The target is a redoxin domain-containing protein from Alphaproteobacteria.

Target sequence: MLKPGTKIPELEFPLLAGGSWALQPEANARLRLISFYRGAFCGFCTRFMQQLNDLHTEFAELGIDLAGVSVDSRAVAQAWAKKNQIDKVSVGYGLLRKDVEACGIFASHFSRDGQELYFAEPALWLVKPDGELYLTIQSSVSCGRPDLESLVAGLKLLAVQGFPTRGNA

Starting nanobody, numbered sequentially along the chain: DVQLVESGGGLVQAGGSLRLSCAASGFTFSSYVMYWGRQAPGKGREWVSGILSDSNVTAYASSVKGRFTISRDNAKNTLYLQMNNLKPEDTALYYCARFSLKRLTPGYWGQGTQVTVSS

Here is the predicted structure of the unmutated complex.
Amino acid sequence: MLKPGTKIPELEFPLLAGGSWALQPEANARLRLISFYRGAFCGFCTRFMQQLNDLHTEFAELGIDLAGVSVDSRAVAQAWAKKNQIDKVSVGYGLLRKDVEACGIFASHFSRDGQELYFAEPALWLVKPDGELYLTIQSSVSCGRPDLESLVAGLKLLAVQGFPTRGNA
Amino acid sequence: DVQLVESGGGLVQAGGSLRLSCAASGFTFSSYVMYWGRQAPGKGREWVSGILSDSNVTAYASSVKGRFTISRDNAKNTLYLQMNNLKPEDTALYYCARFSLKRLTPGYWGQGTQVTVSS
């Protein structure tokens, strides 16, 4: 599990809107909130991503861009985002198993209809433009997610304190 | 381009009050978290207070909480610090700052305004 105040490993994944998500350390770069989610099959993930989408303006006012990513294929992620009206969060797809492992994110698998399904368990990162991990929340099970209204309130308080580093002792 | 100009400092007796102003230009003031910091002689700069872009969230250093009030007027591009019940330990050069997205810390510090509190 990655420690706050350290640099995240190299991470890149394609986006539904085109191009890829990658760190951009140029001037006026923004904070990046990344929601790693289990996939389209997960109802808890869908509700969380919809809530995140609805709070887009709150995060934007704090200089935070939103992304979500799963191991799902492009087609699965695209249909899921359209069906669930997730249009203000940058939706990634095709997250590689090696990147889940390198990022220290918990993962699971199960058999369904004779196929093995690998997926990342829930994780939420807030990453500085230079790749420093500021906030990490992760769970080994589907129900371990923060209350997003409380998260927004806490981030506002951290912002007015100048985003002091925490959790790095 | 980003310009912050502090004013309102001066000499005041302990228990007195001062109101500092910070005139901002060169950016969309209403979009940024703003801060006050101060630097006492022989010490590093310390964070004093911060205020969200819409004024809905404020925070203060423990040494000034209950005595100082941060506010902003987005229509006038001005940040304020009302300082009441001043103490000699509040003597410092006071700076305003804007949040720096590049550094994720307060930045773009102004020249500062001197506050001197006599016993």

All the structures and binding effects here are computed predictions, not measurements.

Q: Is F99D expected to increase the nanobody's affinity for the target?

A: No, a large decrease is expected. In the starting design, F99 in the binder's CDR3 loop rests against the target's F163. Aspartate replaces that aromatic ring with a short, charged group, probably a poor partner for a greasy side chain. The variant has no reliably modelled position on the target, and the starting design remains the incumbent, the one each round builds on.

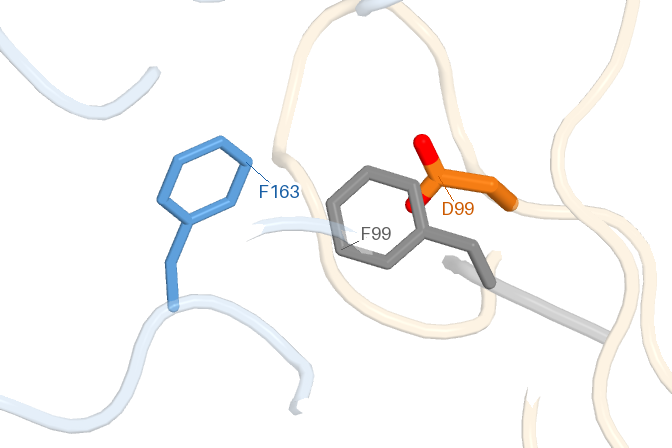
F99D beside target F163, with the old side chain in gray, the new one in orange and the target in blue. Throughout, dashed lines are the polar contacts of just the one model drawn; the text follows the consensus of the predictions, so the two can differ.

Q: How would you characterise the impact of G50L on the bound state?

A: It is predicted to be strongly destabilised. G50, in CDR2, only grazes the target's V160. Glycine has no side chain, so there may be no room for a leucine here, though the variant's placement is too uncertain to show a clash. The glycine stays.

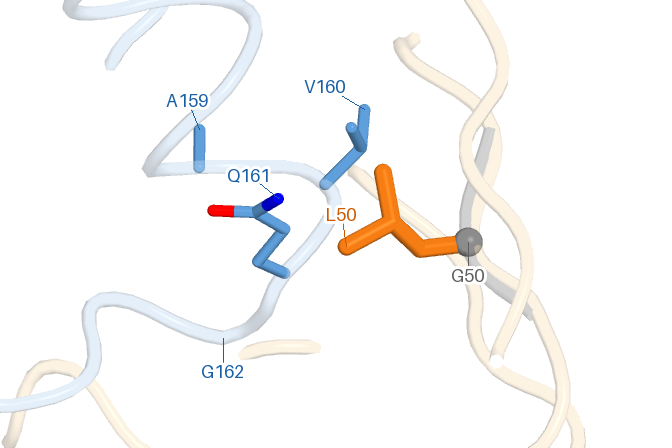
G50L laid onto the incumbent's pose, with target A159, V160, Q161 and G162.

Q: What do L52V and L104E together do to affinity?

A: They lower predicted affinity sharply, and neither is kept. L52 in CDR2 lies against target K156 and V160, while L104 in CDR3 meets target L31, K128 and P129. Valine shortens one hydrophobic side chain and glutamate puts a charge in place of the other. Either could be responsible, and there is no dependable pose to help separate them.

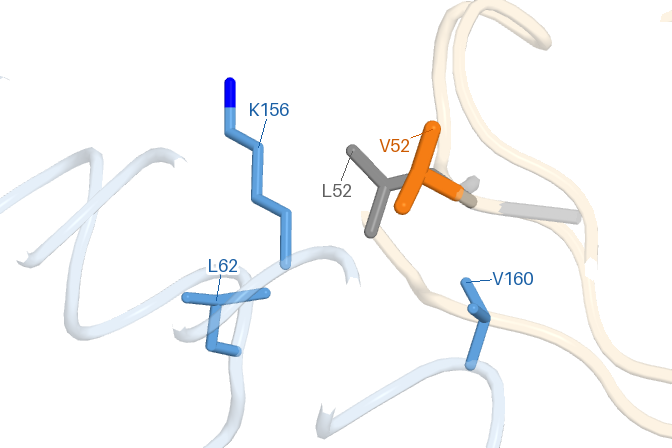
L52V, with target L62, K156 and V160.

Q: Is Y35K expected to strengthen binding?

A: No, much weaker binding is expected. Y35 in CDR1 hydrogen-bonds to the backbone of target A159 and sits against target V160 and G162. Lysine can donate hydrogen bonds too, but its flexible, charged chain is probably a poor stand-in for a flat ring. The variant finds no convincing fit and is dropped.

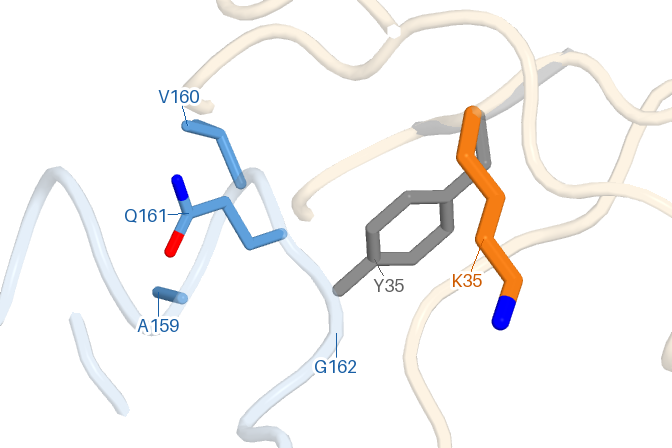
Y35K overlaid on the incumbent's pose, with target A159, V160, Q161 and G162.

Q: How do S31Y and I51V affect the bound state?

A: The modelled complex is destabilised, so the incumbent holds. Both positions are peripheral: S31 in CDR1 brushes target E61, and I51 in CDR2 just reaches target V160. One mutation adds bulk and the other trims it, but with the new pose uncertain, these faint contacts don't explain the loss.

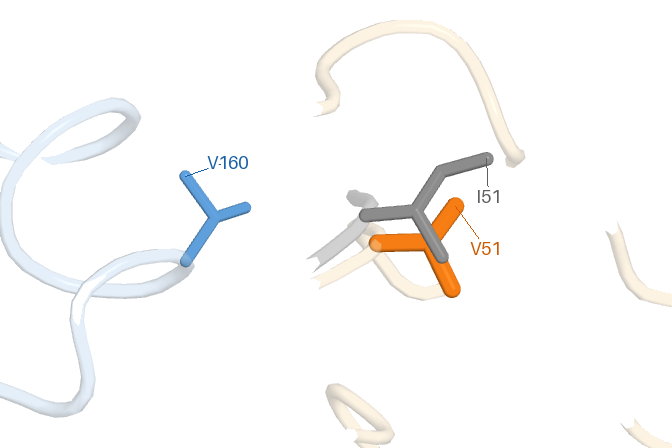
I51V, with target V160.

Q: What happens to affinity with K102L and L104Q, both in CDR3?

A: Predicted affinity falls, and the pair is set aside. K102 has no consistent partner on the target, whereas L104 nestles against target L31, K128 and P129. That makes the polar glutamine the likelier culprit, although the mutations arrive together and their new contacts can't be read reliably.

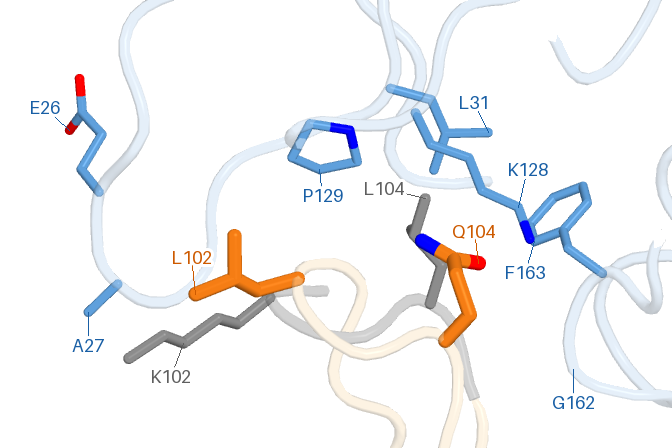
L104Q and K102L, with target E26, A27, L31, K128, P129, G162 and F163.

Q: Should we expect Y35H to increase affinity?

A: No, a large decrease is expected, and Y35 stays. Histidine is aromatic and can form hydrogen bonds, but it is shorter than tyrosine. It may be unable to reach the backbone of target A159 while covering V160 and G162, and no clear pose emerges. Taken with Y35K, this suggests that the position needs tyrosine's particular shape and reach.

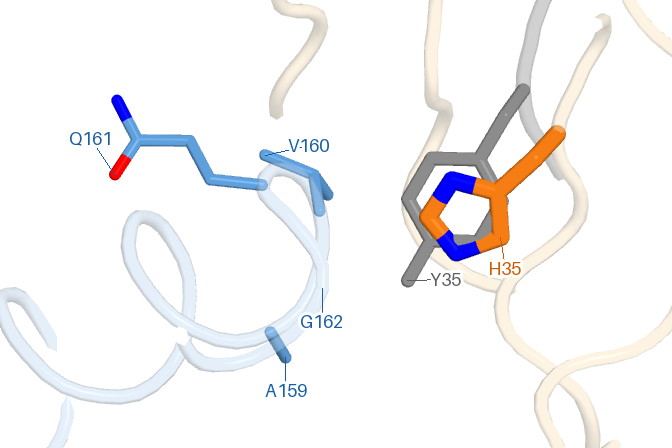
Y35H, with target A159, V160, Q161 and G162.

Q: What is the impact of I51Y on the bound state?

A: It is computed to be less stable, so the mutation is dropped. I51 has only a glancing contact with target V160, and the variant's placement is unresolved. In nanobodies this residue usually points into the core, so a bulky tyrosine might disturb the way CDR2 is presented.

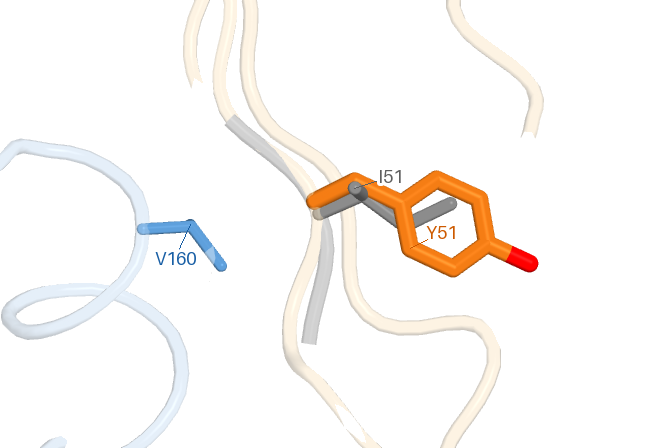
I51Y, with target V160.

Q: What does A59L do to affinity for the target?

A: It lowers predicted affinity. A59 in CDR2 sits just within reach of target L157, V160 and Q161. A larger hydrophobic residue could in principle build on those light contacts, yet the leucine variant can't be placed with confidence. The gap may be too tight for a branched side chain, and the alanine is retained.

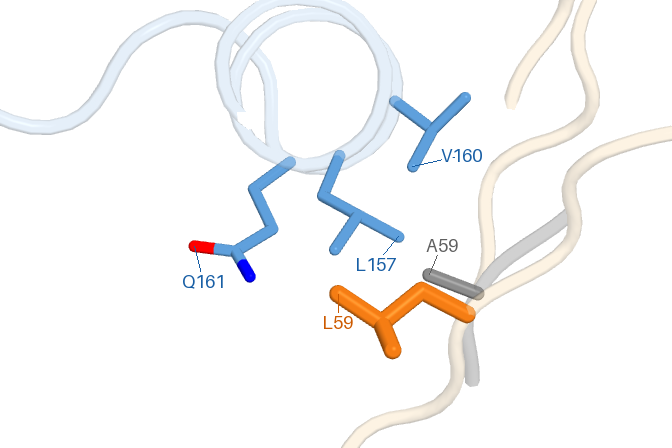
A59L, with target L157, V160 and Q161.

Q: How would you describe the effect of Y35H with K102F on the bound state?

A: It is predicted to be destabilised, and neither mutation is kept. The binder again gives up the tyrosine that bonds to target A159, and the pose is again unclear. Still, the setback is smaller than with Y35H alone. This hints that a hydrophobic residue is useful at binder position 102, where lysine makes no lasting contact.

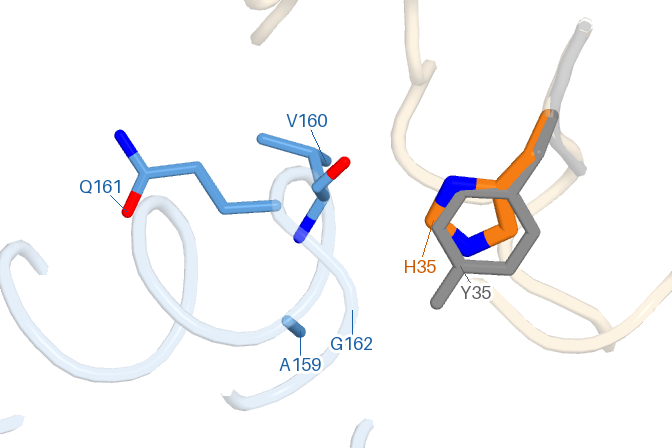
Y35H laid onto the incumbent's pose, with target A159, V160, Q161 and G162.

Q: Is F99L expected to increase affinity?

A: Yes, an increase is expected, and this variant becomes the incumbent. Leucine leans on target F163 just as phenylalanine does, so the contacts alone don't explain the gain. The smaller, more flexible side chain may settle more comfortably against the target's ring. Alongside F99D, the result suggests that position 99 needs to be hydrophobic but need not be aromatic.

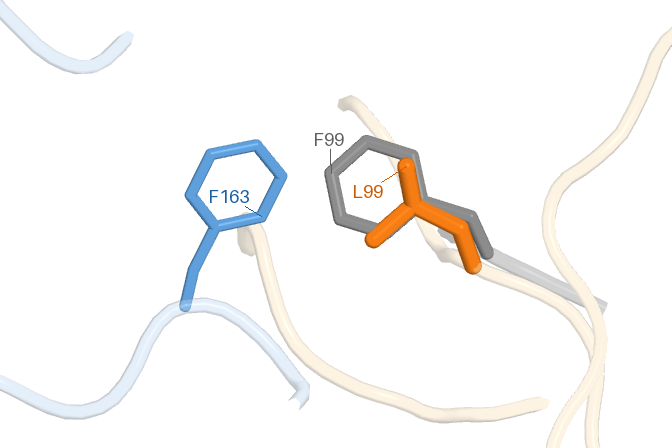
F99L, with target F163.

Q: How does K102L, added to this incumbent, affect the bound state?

A: The modelled complex is stabilised, and K102L joins F99L in the incumbent. The lysine only skims target P129, whereas leucine sits properly against it. Proline's ring is nonpolar, so better hydrophobic contact is a plausible reason. This also points to L104Q as the problem in the earlier pairing, although that round lacks F99L.

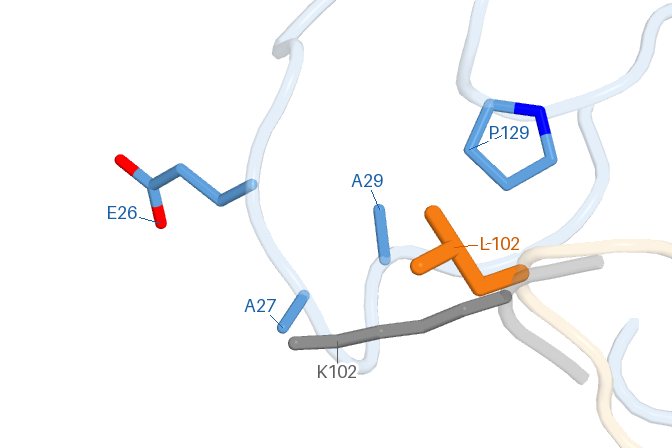
K102L, with target E26, A27, A29 and P129.

Q: What does L52H do to affinity?

A: It lowers predicted affinity greatly, so L52 stays. Leucine spans target K156 and V160, while histidine keeps the contact with K156 and loses the one with V160. A flat, polar ring is probably a poor match for valine's methyl groups, which suggests that covering V160 is an important part of this residue's job.

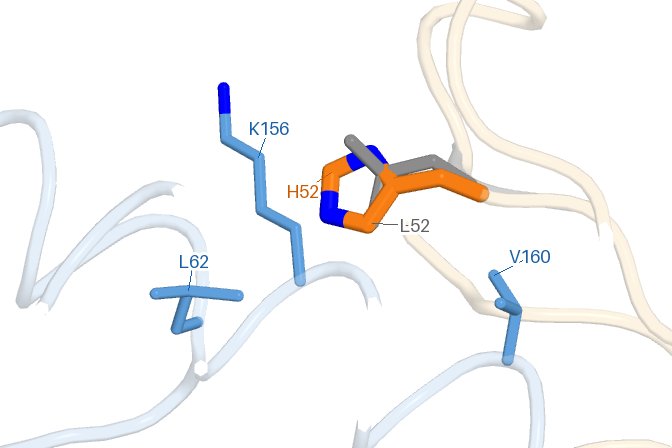
L52H, with target L62, K156 and V160.

Q: Are V57E and L104F together expected to improve affinity?

A: No, a steep drop is expected, and both are discarded. In the incumbent, V57 in CDR2 touches target K156 and V160, and L104 now fits among target L31, K128, Y134 and F163. Glutamate might pair with K156, but it also brings a charge next to V160, and phenylalanine may crowd the space that leucine fills. No trustworthy pose results, and the blame can't be assigned to either alone.

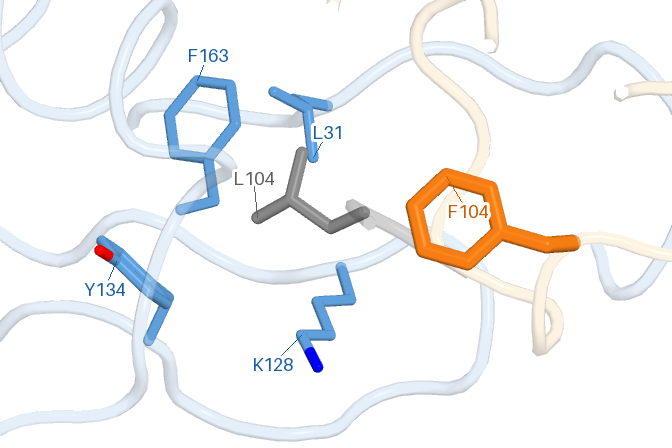
L104F overlaid on the incumbent's pose, with target L31, K128, Y134 and F163.

Q: How would you characterise the impact of G50W on the bound state?

A: It is predicted to be severely destabilised, leaving the incumbent unchanged. The largest side chain replaces a glycine that lightly touches target V160, and the variant has no well-defined binding position. Since both leucine and tryptophan fare so badly, the value of G50 probably lies in the room it leaves for the target.

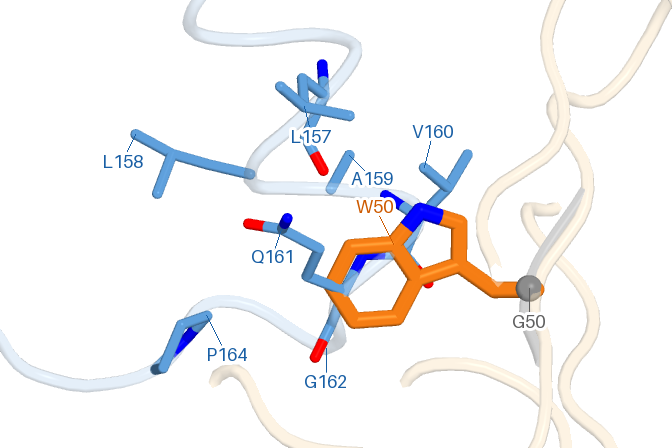
G50W laid onto the incumbent's pose, with target L157 through G162 and P164.

Q: What does P106Y do to affinity for the target?

A: It cuts predicted affinity heavily, and the proline is kept. P106 in CDR3 lies against target G162, while the tyrosine's contacts can't be established. Proline is compact and restricts the backbone, so the swap may both spoil a close fit and loosen the loop that carries the binder's L99, L102 and L104.

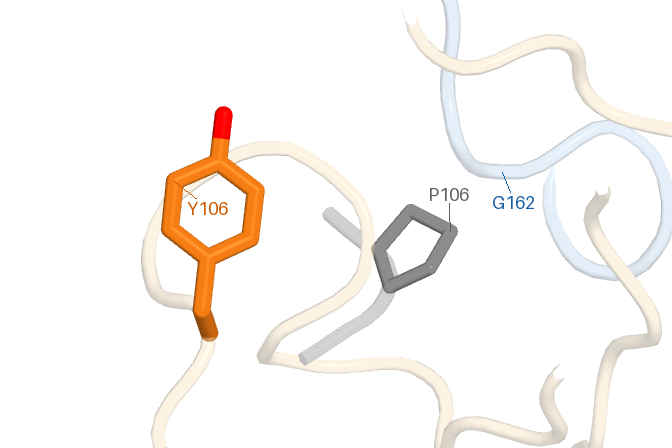
P106Y overlaid on the incumbent's pose, with target G162.

Q: Are S55G and T105R expected to increase affinity?

A: Yes, an increase is expected, and both enter the incumbent. Position 55 in CDR2 has no persistent target contact as either serine or glycine, and position 105 in CDR3 only brushes target G162 as either threonine or arginine. The contacts therefore don't account for the gain. A change in loop shape is possible, but neither mutation can take the credit by itself.

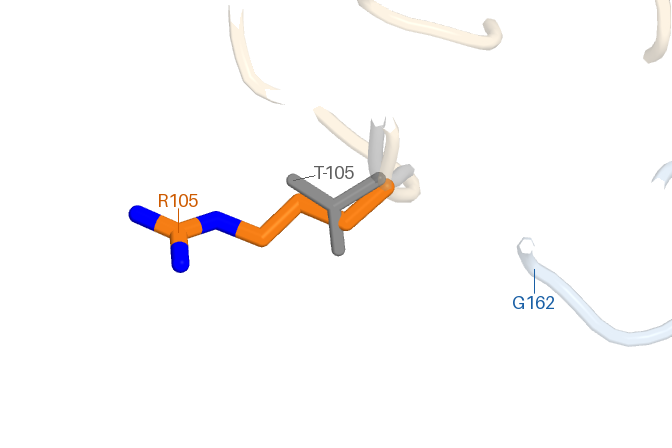
T105R, with target G162.

The best design overall carries S55G, F99L, K102L and T105R. It is predicted to bind far better than the starting nanobody, and its interface is modelled with confidence.

Final sequence: DVQLVESGGGLVQAGGSLRLSCAASGFTFSSYVMYWGRQAPGKGREWVSGILSDGNVTAYASSVKGRFTISRDNAKNTLYLQMNNLKPEDTALYYCARLSLLRLRPGYWGQGTQVTVSS

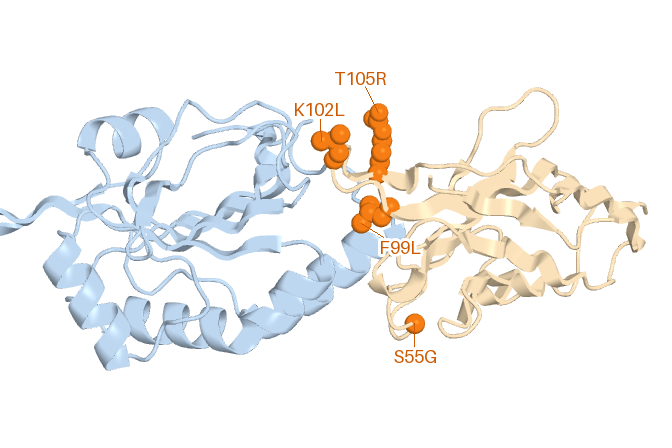
The whole final complex, with the target in pale blue, the binder in pale orange and the side chains that differ from the start as orange spheres.

The predictions favor a binder that wraps the end of the target's helix, from K156 to Q161, and the loop residues G162 and F163 just beyond it. Target V160 is the hub. The binder's V33, L52 and V57 surround it with modest hydrophobic side chains, while Y35 and the framework residue W47 hydrogen-bond to the backbone of target A159 and V160 respectively. Tyrosine is strongly preferred to lysine or histidine at position 35. Nearby, small residues do best, with glycine at 50 and alanine at 59.

In CDR3, the predictions favor leucines: L99 against target F163, L104 among target L31, K128, Y134 and F163, and L102 near target P129, though that contact is not among the main ones in the final model. The binder's L101, never varied here, meets target G63, and the compact P106 lies against target G162.

The changes to avoid, on these predictions, are extra bulk at binder positions 50, 51, 59 and 106, loss of the tyrosine at 35, and polar or charged replacements at 52 and 99. The same caution about polarity probably applies at 57 and 104, though the evidence there comes only from paired mutations.